Student: Which surface does this nanobody cover on its target, an HPt domain-containing protein?

The target sequence is: MFDDSRLAAEISLDDLMEIVSDDVEVLKDVLKSFLEDAPKLLQEMQNGLLSQDLETIERNAHTLKSNSRLFRAKIFAEQCQALEDNARQSNWSSVTVQVPKLCQNFQVIARVLTAKLEQL

The starting binder is: EVQLAESGGGLVEPGGSLRLSCAASGRPISEMLLGWGRQAPGKQRELVATIGINGIINYVDSVKGRFTISRDNAKNTVYLQMNSLKPEDTAVYYCNAYFLNVLGILSTSWGQGTQVTVSS

Predicted starting complex, target first:
Amino acid sequence: MFDDSRLAAEISLDDLMEIVSDDVEVLKDVLKSFLEDAPKLLQEMQNGLLSQDLETIERNAHTLKSNSRLFRAKIFAEQCQALEDNARQSNWSSVTVQVPKLCQNFQVIARVLTAKLEQL
Amino acid sequence: EVQLAESGGGLVEPGGSLRLSCAASGRPISEMLLGWGRQAPGKQRELVATIGINGIINYVDSVKGRFTISRDNAKNTVYLQMNSLKPEDTAVYYCNAYFLNVLGILSTSWGQGTQVTVSS
Repeated sequence: MFDDSRLAAEISLDDLMEIVSDDVEVLKDVLKSFLEDAPKLLQEMQNGLLSQDLETIERNAHTLKSNSRLFRAKIFAEQCQALEDNARQSNWSSVTVQVPKLCQNFQVIARVLTAKLEQL
Repeated sequence: EVQLAESGGGLVEPGGSLRLSCAASGRPISEMLLGWGRQAPGKQRELVATIGINGIINYVDSVKGRFTISRDNAKNTVYLQMNSLKPEDTAVYYCNAYFLNVLGILSTSWGQGTQVTVSS
């Protein structure tokens, strides 16, 4: 059982800043793109859940997992990985529980990243 | 807001049959992912059957071939036909719905449950 504080506490921009060679404007652009794109991925997962479209869920979970690692959101990325794995294995019962939980947990991630973006 | 009311539970001998019904109100079931979950004593609730908005049906392995989920959109009702019942099917059975609320956010509702007891 993870709570909001554990999800938030690991988030760091240090790795991304190193990747972009300390270019703050590039860092801001990456953060803005993630905050714009991740909600679209999650909406596609919700629509896929209602339609029982496991392929759509798998694909979007994979992308969200990869993007979350840029911000050291390891717990969230592990949740995306578990969802991707269950969707690939046609474990629809686990997927049905995991999608709403992932959407809820993303709200914590988005709040933290938005606050960090505003401080740059 | 979606309200769910289950009926049809009872005491049955092994090998027997029961039909569960769940009347939904507040929204058309054609807009929902519908399911049946069950919770045995001392265990976590598990989804056992779902029917998606496009009619795609899923079952967990332990009930495949014995349980049939169906729906009647005109009556706003979902059913679970349970055949060849076994003592391990003993549980409280809950009707479940996932739907997008007016804000486009995935929401869930559970009914109050109906007891199914399979005893020799």

Tutor: A mostly helical patch, including target Gln46, Leu49, Leu50, Trp92, Thr96 and Pro100, plus Gln52 in a loop. All structures and outcomes here come from a computer model's view of the interface, with nothing measured in a lab. Nanobody numbering is sequential. Every swap alters the binder, starting from the best design so far, the template.

Student: Can Gly52 to Ala, in CDR2, be regarded as beneficial for engaging the target?

Tutor: Yes, it is predicted to be, and this becomes the template. Glycine only grazes target Leu50 and Gln52, whereas alanine rests against target Ser51, as binder Asn54 now does. The added methyl probably fills a small gap, though some contacts with target Gln52 are lost.

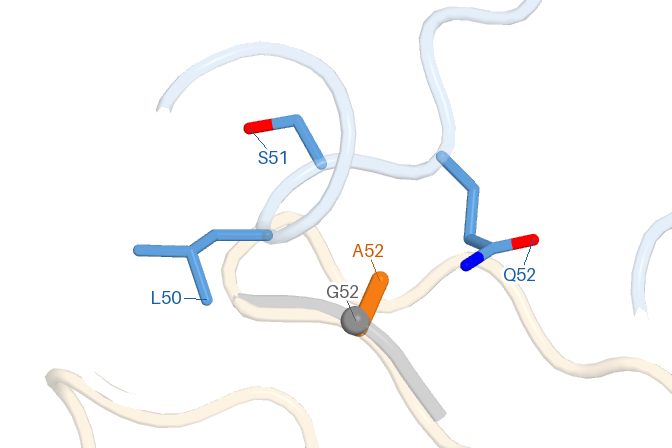
Gly52 to Ala beside target Leu50, Ser51 and Gln52, with the old side chain gray, the new one orange and target residues blue. Throughout, dashed lines are the polar contacts of just the one model drawn; the discussion ignores those that don't recur across predictions.

Student: What do Glu31 to Ile, Asn54 to Ser and Phe99 to Trp, one in each CDR, do to the complex's strength?

Tutor: They weaken it greatly in the prediction. Position 31 loses a marginal contact, serine keeps the hydrogen bond to target Ser51's backbone, and position 99 still skims target Leu50. Binder Tyr98 leaves target Thr96 and Pro100, which may matter, but no single swap can be blamed.

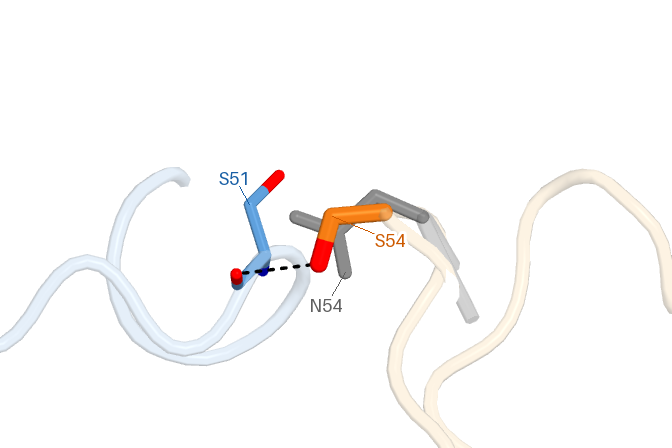
Asn54 to Ser beside target Ser51.

Student: Is Leu100 to Gly, in CDR3, worse at binding than the template?

Tutor: Yes, it is predicted to be far worse. Leucine lies against target Gln46 and Leu50; with glycine, the binder cannot be placed reliably. Lost hydrophobic surface and a looser loop are plausible causes.

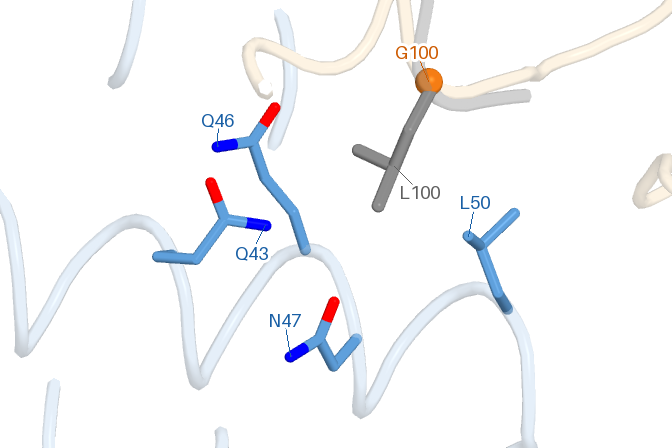
Leu100 to Gly near target Gln46 and Leu50.

Student: Can Pro28 to Thr, Ala52 to Gly and Tyr98 to Ala be considered beneficial?

Tutor: No, they are computed to be very detrimental. Position 28, in CDR1, has no lasting contact either way. Glycine gives up target Ser51, and Ala98 in CDR3 loses the ring's contacts with target Thr96 and Pro100. Either truncation could contribute.

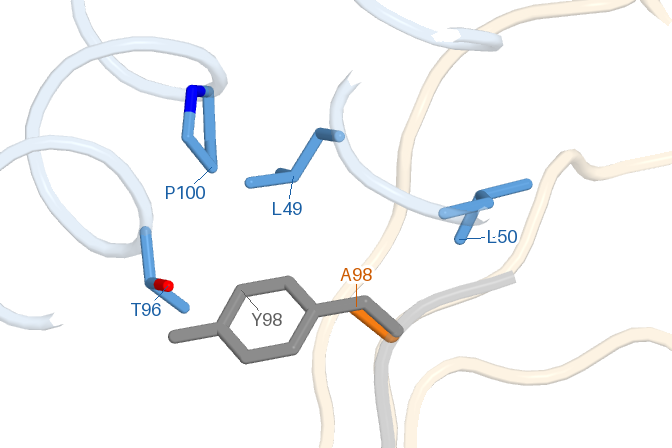
Tyr98 to Ala among target Leu49, Leu50, Thr96 and Pro100.

Student: How do Asn54 to Ile, Ile56 to Lys and Tyr98 to Gly affect the complex's strength?

Tutor: Predicted strength falls sharply, and no dependable pose emerges. Isoleucine's side chain cannot replace asparagine's hydrogen bond to target Ser51, and glycine has no ring to offer target Thr96. Binder Ile56, in CDR2, has only faint contacts to lose.

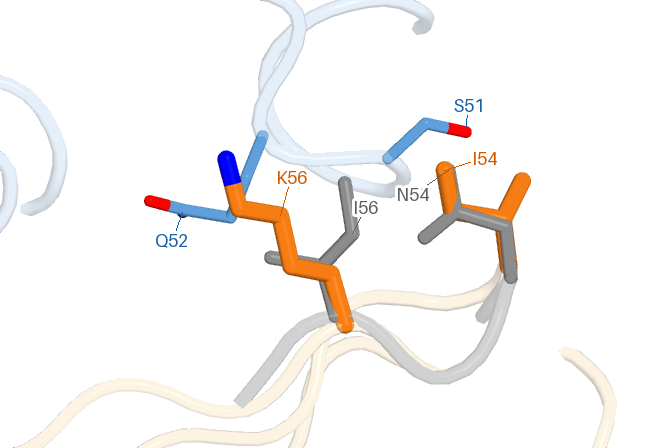
Ile56 to Lys and Asn54 to Ile, overlaid on the template's pose near target Ser51 and Gln52.

Student: Does Leu33 to Phe, in CDR1, bind worse than the template?

Tutor: Yes, much worse, by prediction. Leucine nestles among target Leu49, Leu50 and Gln52. The ring may be too bulky there, although this candidate's placement is too uncertain to show that.

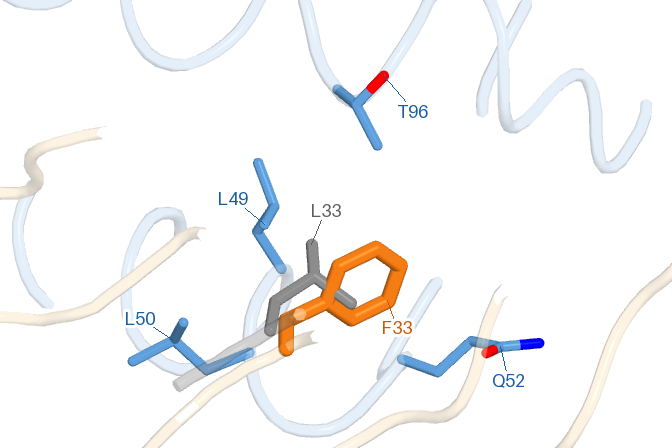
Leu33 to Phe beside target Leu49, Leu50 and Gln52.

Student: Is Leu33 to Phe beneficial alongside Asn54 to Asp and Ile56 to Leu?

Tutor: No, the set is modelled as strongly detrimental, with no trustworthy arrangement. The CDR2 swaps fail to rescue phenylalanine, and aspartate lacks the amide donor that asparagine may use at target Ser51.

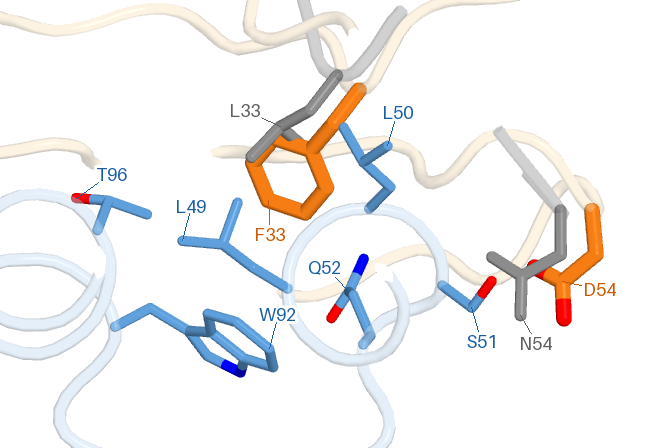
Leu33 to Phe and Asn54 to Asp near target Leu49, Leu50, Ser51 and Gln52.

Student: What do Tyr59 to Glu in CDR2, with Phe99 to Leu and Ile105 to Val in CDR3, do to the complex?

Tutor: They are expected to weaken it severely, leaving its geometry unresolved. The original residues merely brush target Trp92, Leu50 and Gln46, respectively, so direct contacts do not explain this.

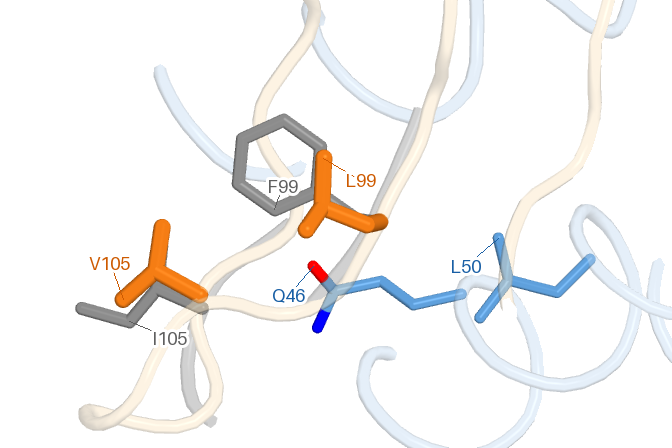
Phe99 to Leu and Ile105 to Val near target Gln46 and Leu50.

Student: Is the Asn58 to Ser candidate a poorer binder than the template?

Tutor: Yes, predicted binding is worse. This CDR2 position still touches target Trp92 but loses its hydrogen bond to target Gln52, perhaps because serine is shorter. Other contacts shift too, including binder Leu100 leaving target Gln46, so the cause is unclear.

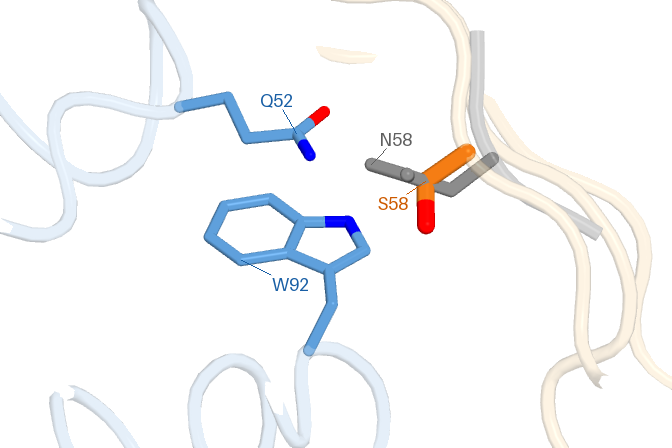
Asn58 to Ser beside target Gln52 and Trp92.

Student: Do Ile53 to Leu, Tyr59 to Phe and Phe99 to Val benefit engagement?

Tutor: No, they are predicted to harm it greatly, and no clear pose results. Binder Ile53, in CDR2, holds target Leu50 through packing and a backbone hydrogen bond. Different branching might disturb that, but the two peripheral swaps could also be responsible.

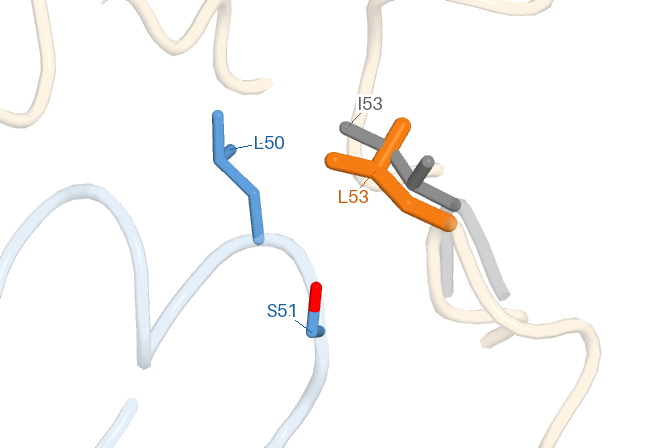
Ile53 to Leu, overlaid on the template's pose near target Leu50 and Ser51.

Student: What does Tyr98 to Pro do to the complex's strength?

Tutor: It drastically weakens the modelled complex, leaving the binder's position uncertain. Proline removes the aromatic ring covering target Thr96 and Pro100 and may also distort the backbone.

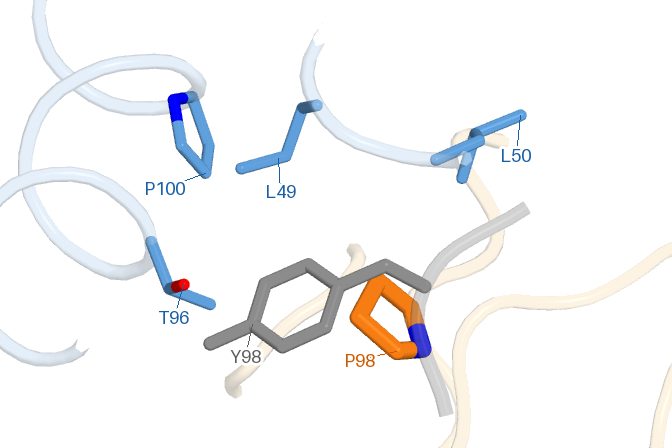
Tyr98 to Pro, overlaid on the template's pose near target Thr96 and Pro100.

Student: Is Gly104 to Thr, in CDR3, worse at binding than the template?

Tutor: No, it is predicted to be about equivalent, so the template stays. Threonine turns a glancing contact with target Gln43 into a hydrogen bond, which may only repay the cost of displacing water.

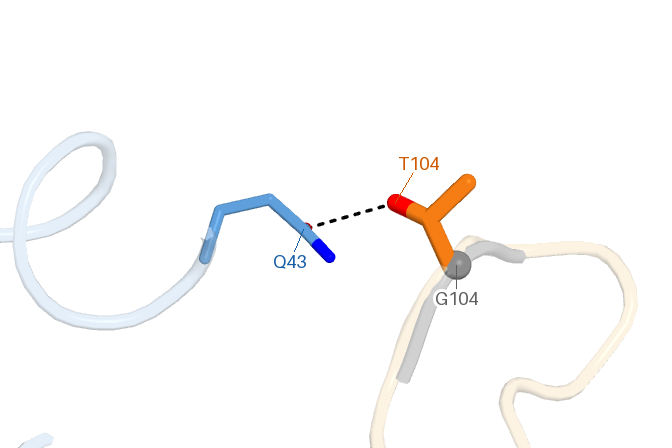
Gly104 to Thr beside target Gln43.

Student: Can Leu33 to Val be called beneficial?

Tutor: No, it is computed to be highly detrimental, without a reliable pose. Valine is hydrophobic but may not reach target Leu49 and Leu50. Since phenylalanine also fails, leucine's size and shape seem to matter.

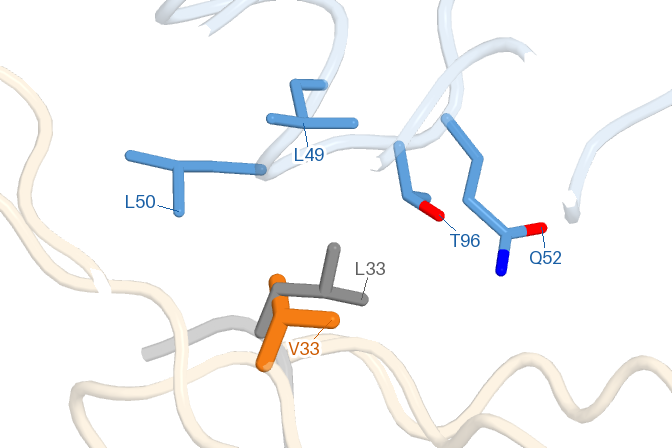
Leu33 to Val beside target Leu49, Leu50 and Gln52.

Student: What happens to the complex with Leu33 to Asn, Tyr59 to Val and Tyr98 to Val?

Tutor: It is predicted to be far weaker, and its new contacts cannot be read. Offering target Leu49 and Leu50 a polar amide, while removing the ring beside target Thr96, plausibly spoils the hydrophobic fit.

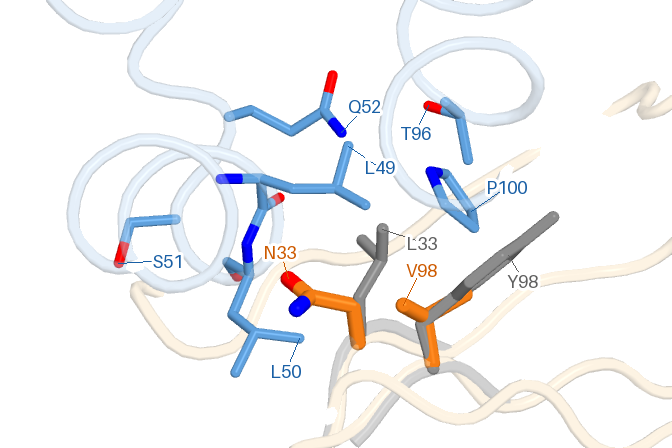
Leu33 to Asn and Tyr98 to Val, overlaid on the template's pose near target Leu49, Leu50, Thr96 and Pro100.

Student: Is the candidate with Ile53 to Met, Asn54 to Ser and Asn58 to Leu worse than the template?

Tutor: Yes, its expected binding is much worse, with no settled placement. The original CDR2 residues hydrogen-bond to target Leu50, Ser51 and Gln52, respectively, and changing all three may unseat the loop.

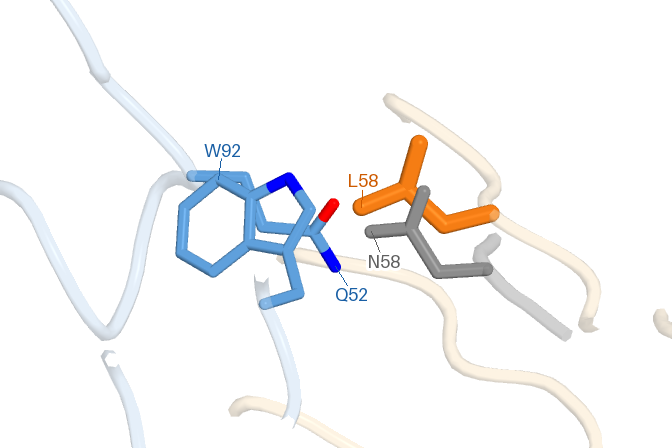
Asn58 to Leu beside target Gln52 and Trp92.

Student: Can Ile53 to Thr, Ile57 to Leu and Tyr98 to Phe be regarded as beneficial?

Tutor: Yes, the prediction improves, and all three enter the template. Threonine keeps isoleucine's contacts with target Leu50 and adds a hydrogen bond to its backbone. Phenylalanine keeps target Thr96 and trades target Pro100 for Leu49, a neighbor that may suit the less polar ring. Leu57, in CDR2, just reaches target Gln52. Binder Leu33 gains contact with target Trp92 and binder Thr50 hydrogen-bonds to it, while binder Asn58 loses its bond to target Gln52. No swap earns the credit alone.

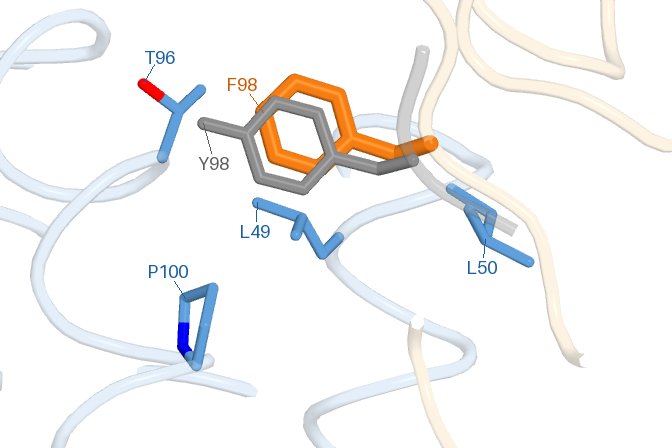
Tyr98 to Phe among target Leu49, Leu50, Thr96 and Pro100.

Student: What do Leu33 to Pro, Thr53 to Gly and Phe99 to Val do to the complex's strength?

Tutor: They greatly reduce it in the model, and the pose changes. Positions 33 and 53 abandon target Leu50: proline meets target Val26 and Asp29, and glycine's backbone bonds to that aspartate. Valine makes no consistent contact. Losing the original anchors probably drives the move.

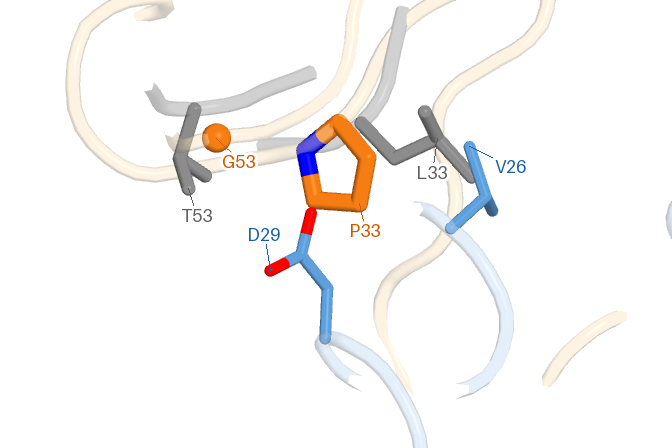
Leu33 to Pro and Thr53 to Gly near target Val26 and Asp29, with the old binder overlaid on the new pose.

Student: Is the candidate with Ile56 to Lys, Phe99 to Trp and Leu106 to Ile worse at binding than the template?

Tutor: No, it is predicted to be better and becomes the template. Lysine retains contact with target Gln52, and tryptophan, like phenylalanine, only skims target Leu50. Ile106, in CDR3, keeps target Gln46, Leu49 and Pro100 and adds Leu50, while binder Gly104 gains a backbone hydrogen bond to target Gln46. A snugger CDR3 may explain the gain, though the swaps are not separated.

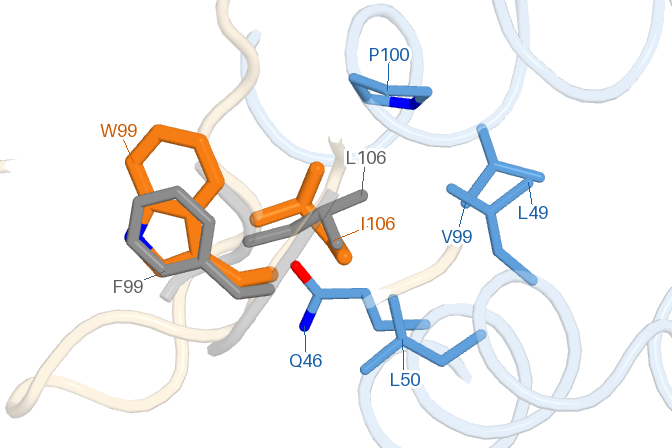
Leu106 to Ile and Phe99 to Trp near target Gln46, Leu49, Leu50 and Pro100.

Student: Which design is best overall?

Tutor: That last candidate, predicted to bind far better than the start, with a confidently modelled interface. It carries Ala52, Thr53, Lys56, Leu57, Phe98, Trp99 and Ile106.

Its sequence is: EVQLAESGGGLVEPGGSLRLSCAASGRPISEMLLGWGRQAPGKQRELVATIATNGKLNYVDSVKGRFTISRDNAKNTVYLQMNSLKPEDTAVYYCNAFWLNVLGIISTSWGQGTQVTVSS

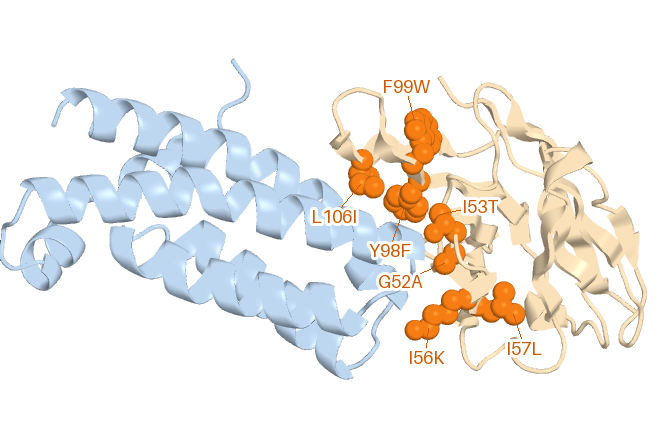
The final complex, with the target pale blue, the binder pale orange and side chains differing from the start as orange spheres.

Student: So what does this target want from a binder?

Tutor: The predictions favor closely fitted hydrophobic side chains around target Leu49 and Leu50: leucine at binder positions 33 and 100, an aromatic ring at 98, and isoleucine or leucine at 106. In CDR2 they favor alanine at 52, asparagine over serine at 58, and polar groups able to hydrogen-bond: Thr53 and Asn54 to the target backbone, and Thr50 to target Trp92. CDR3 backbone bonds to target Gln46 complete the interface, although an extra hydrogen bond does not always help. Several preferences rest on combined swaps. The clearest things to avoid are resizing binder Leu33, stripping the side chain from 100, and putting proline at 98.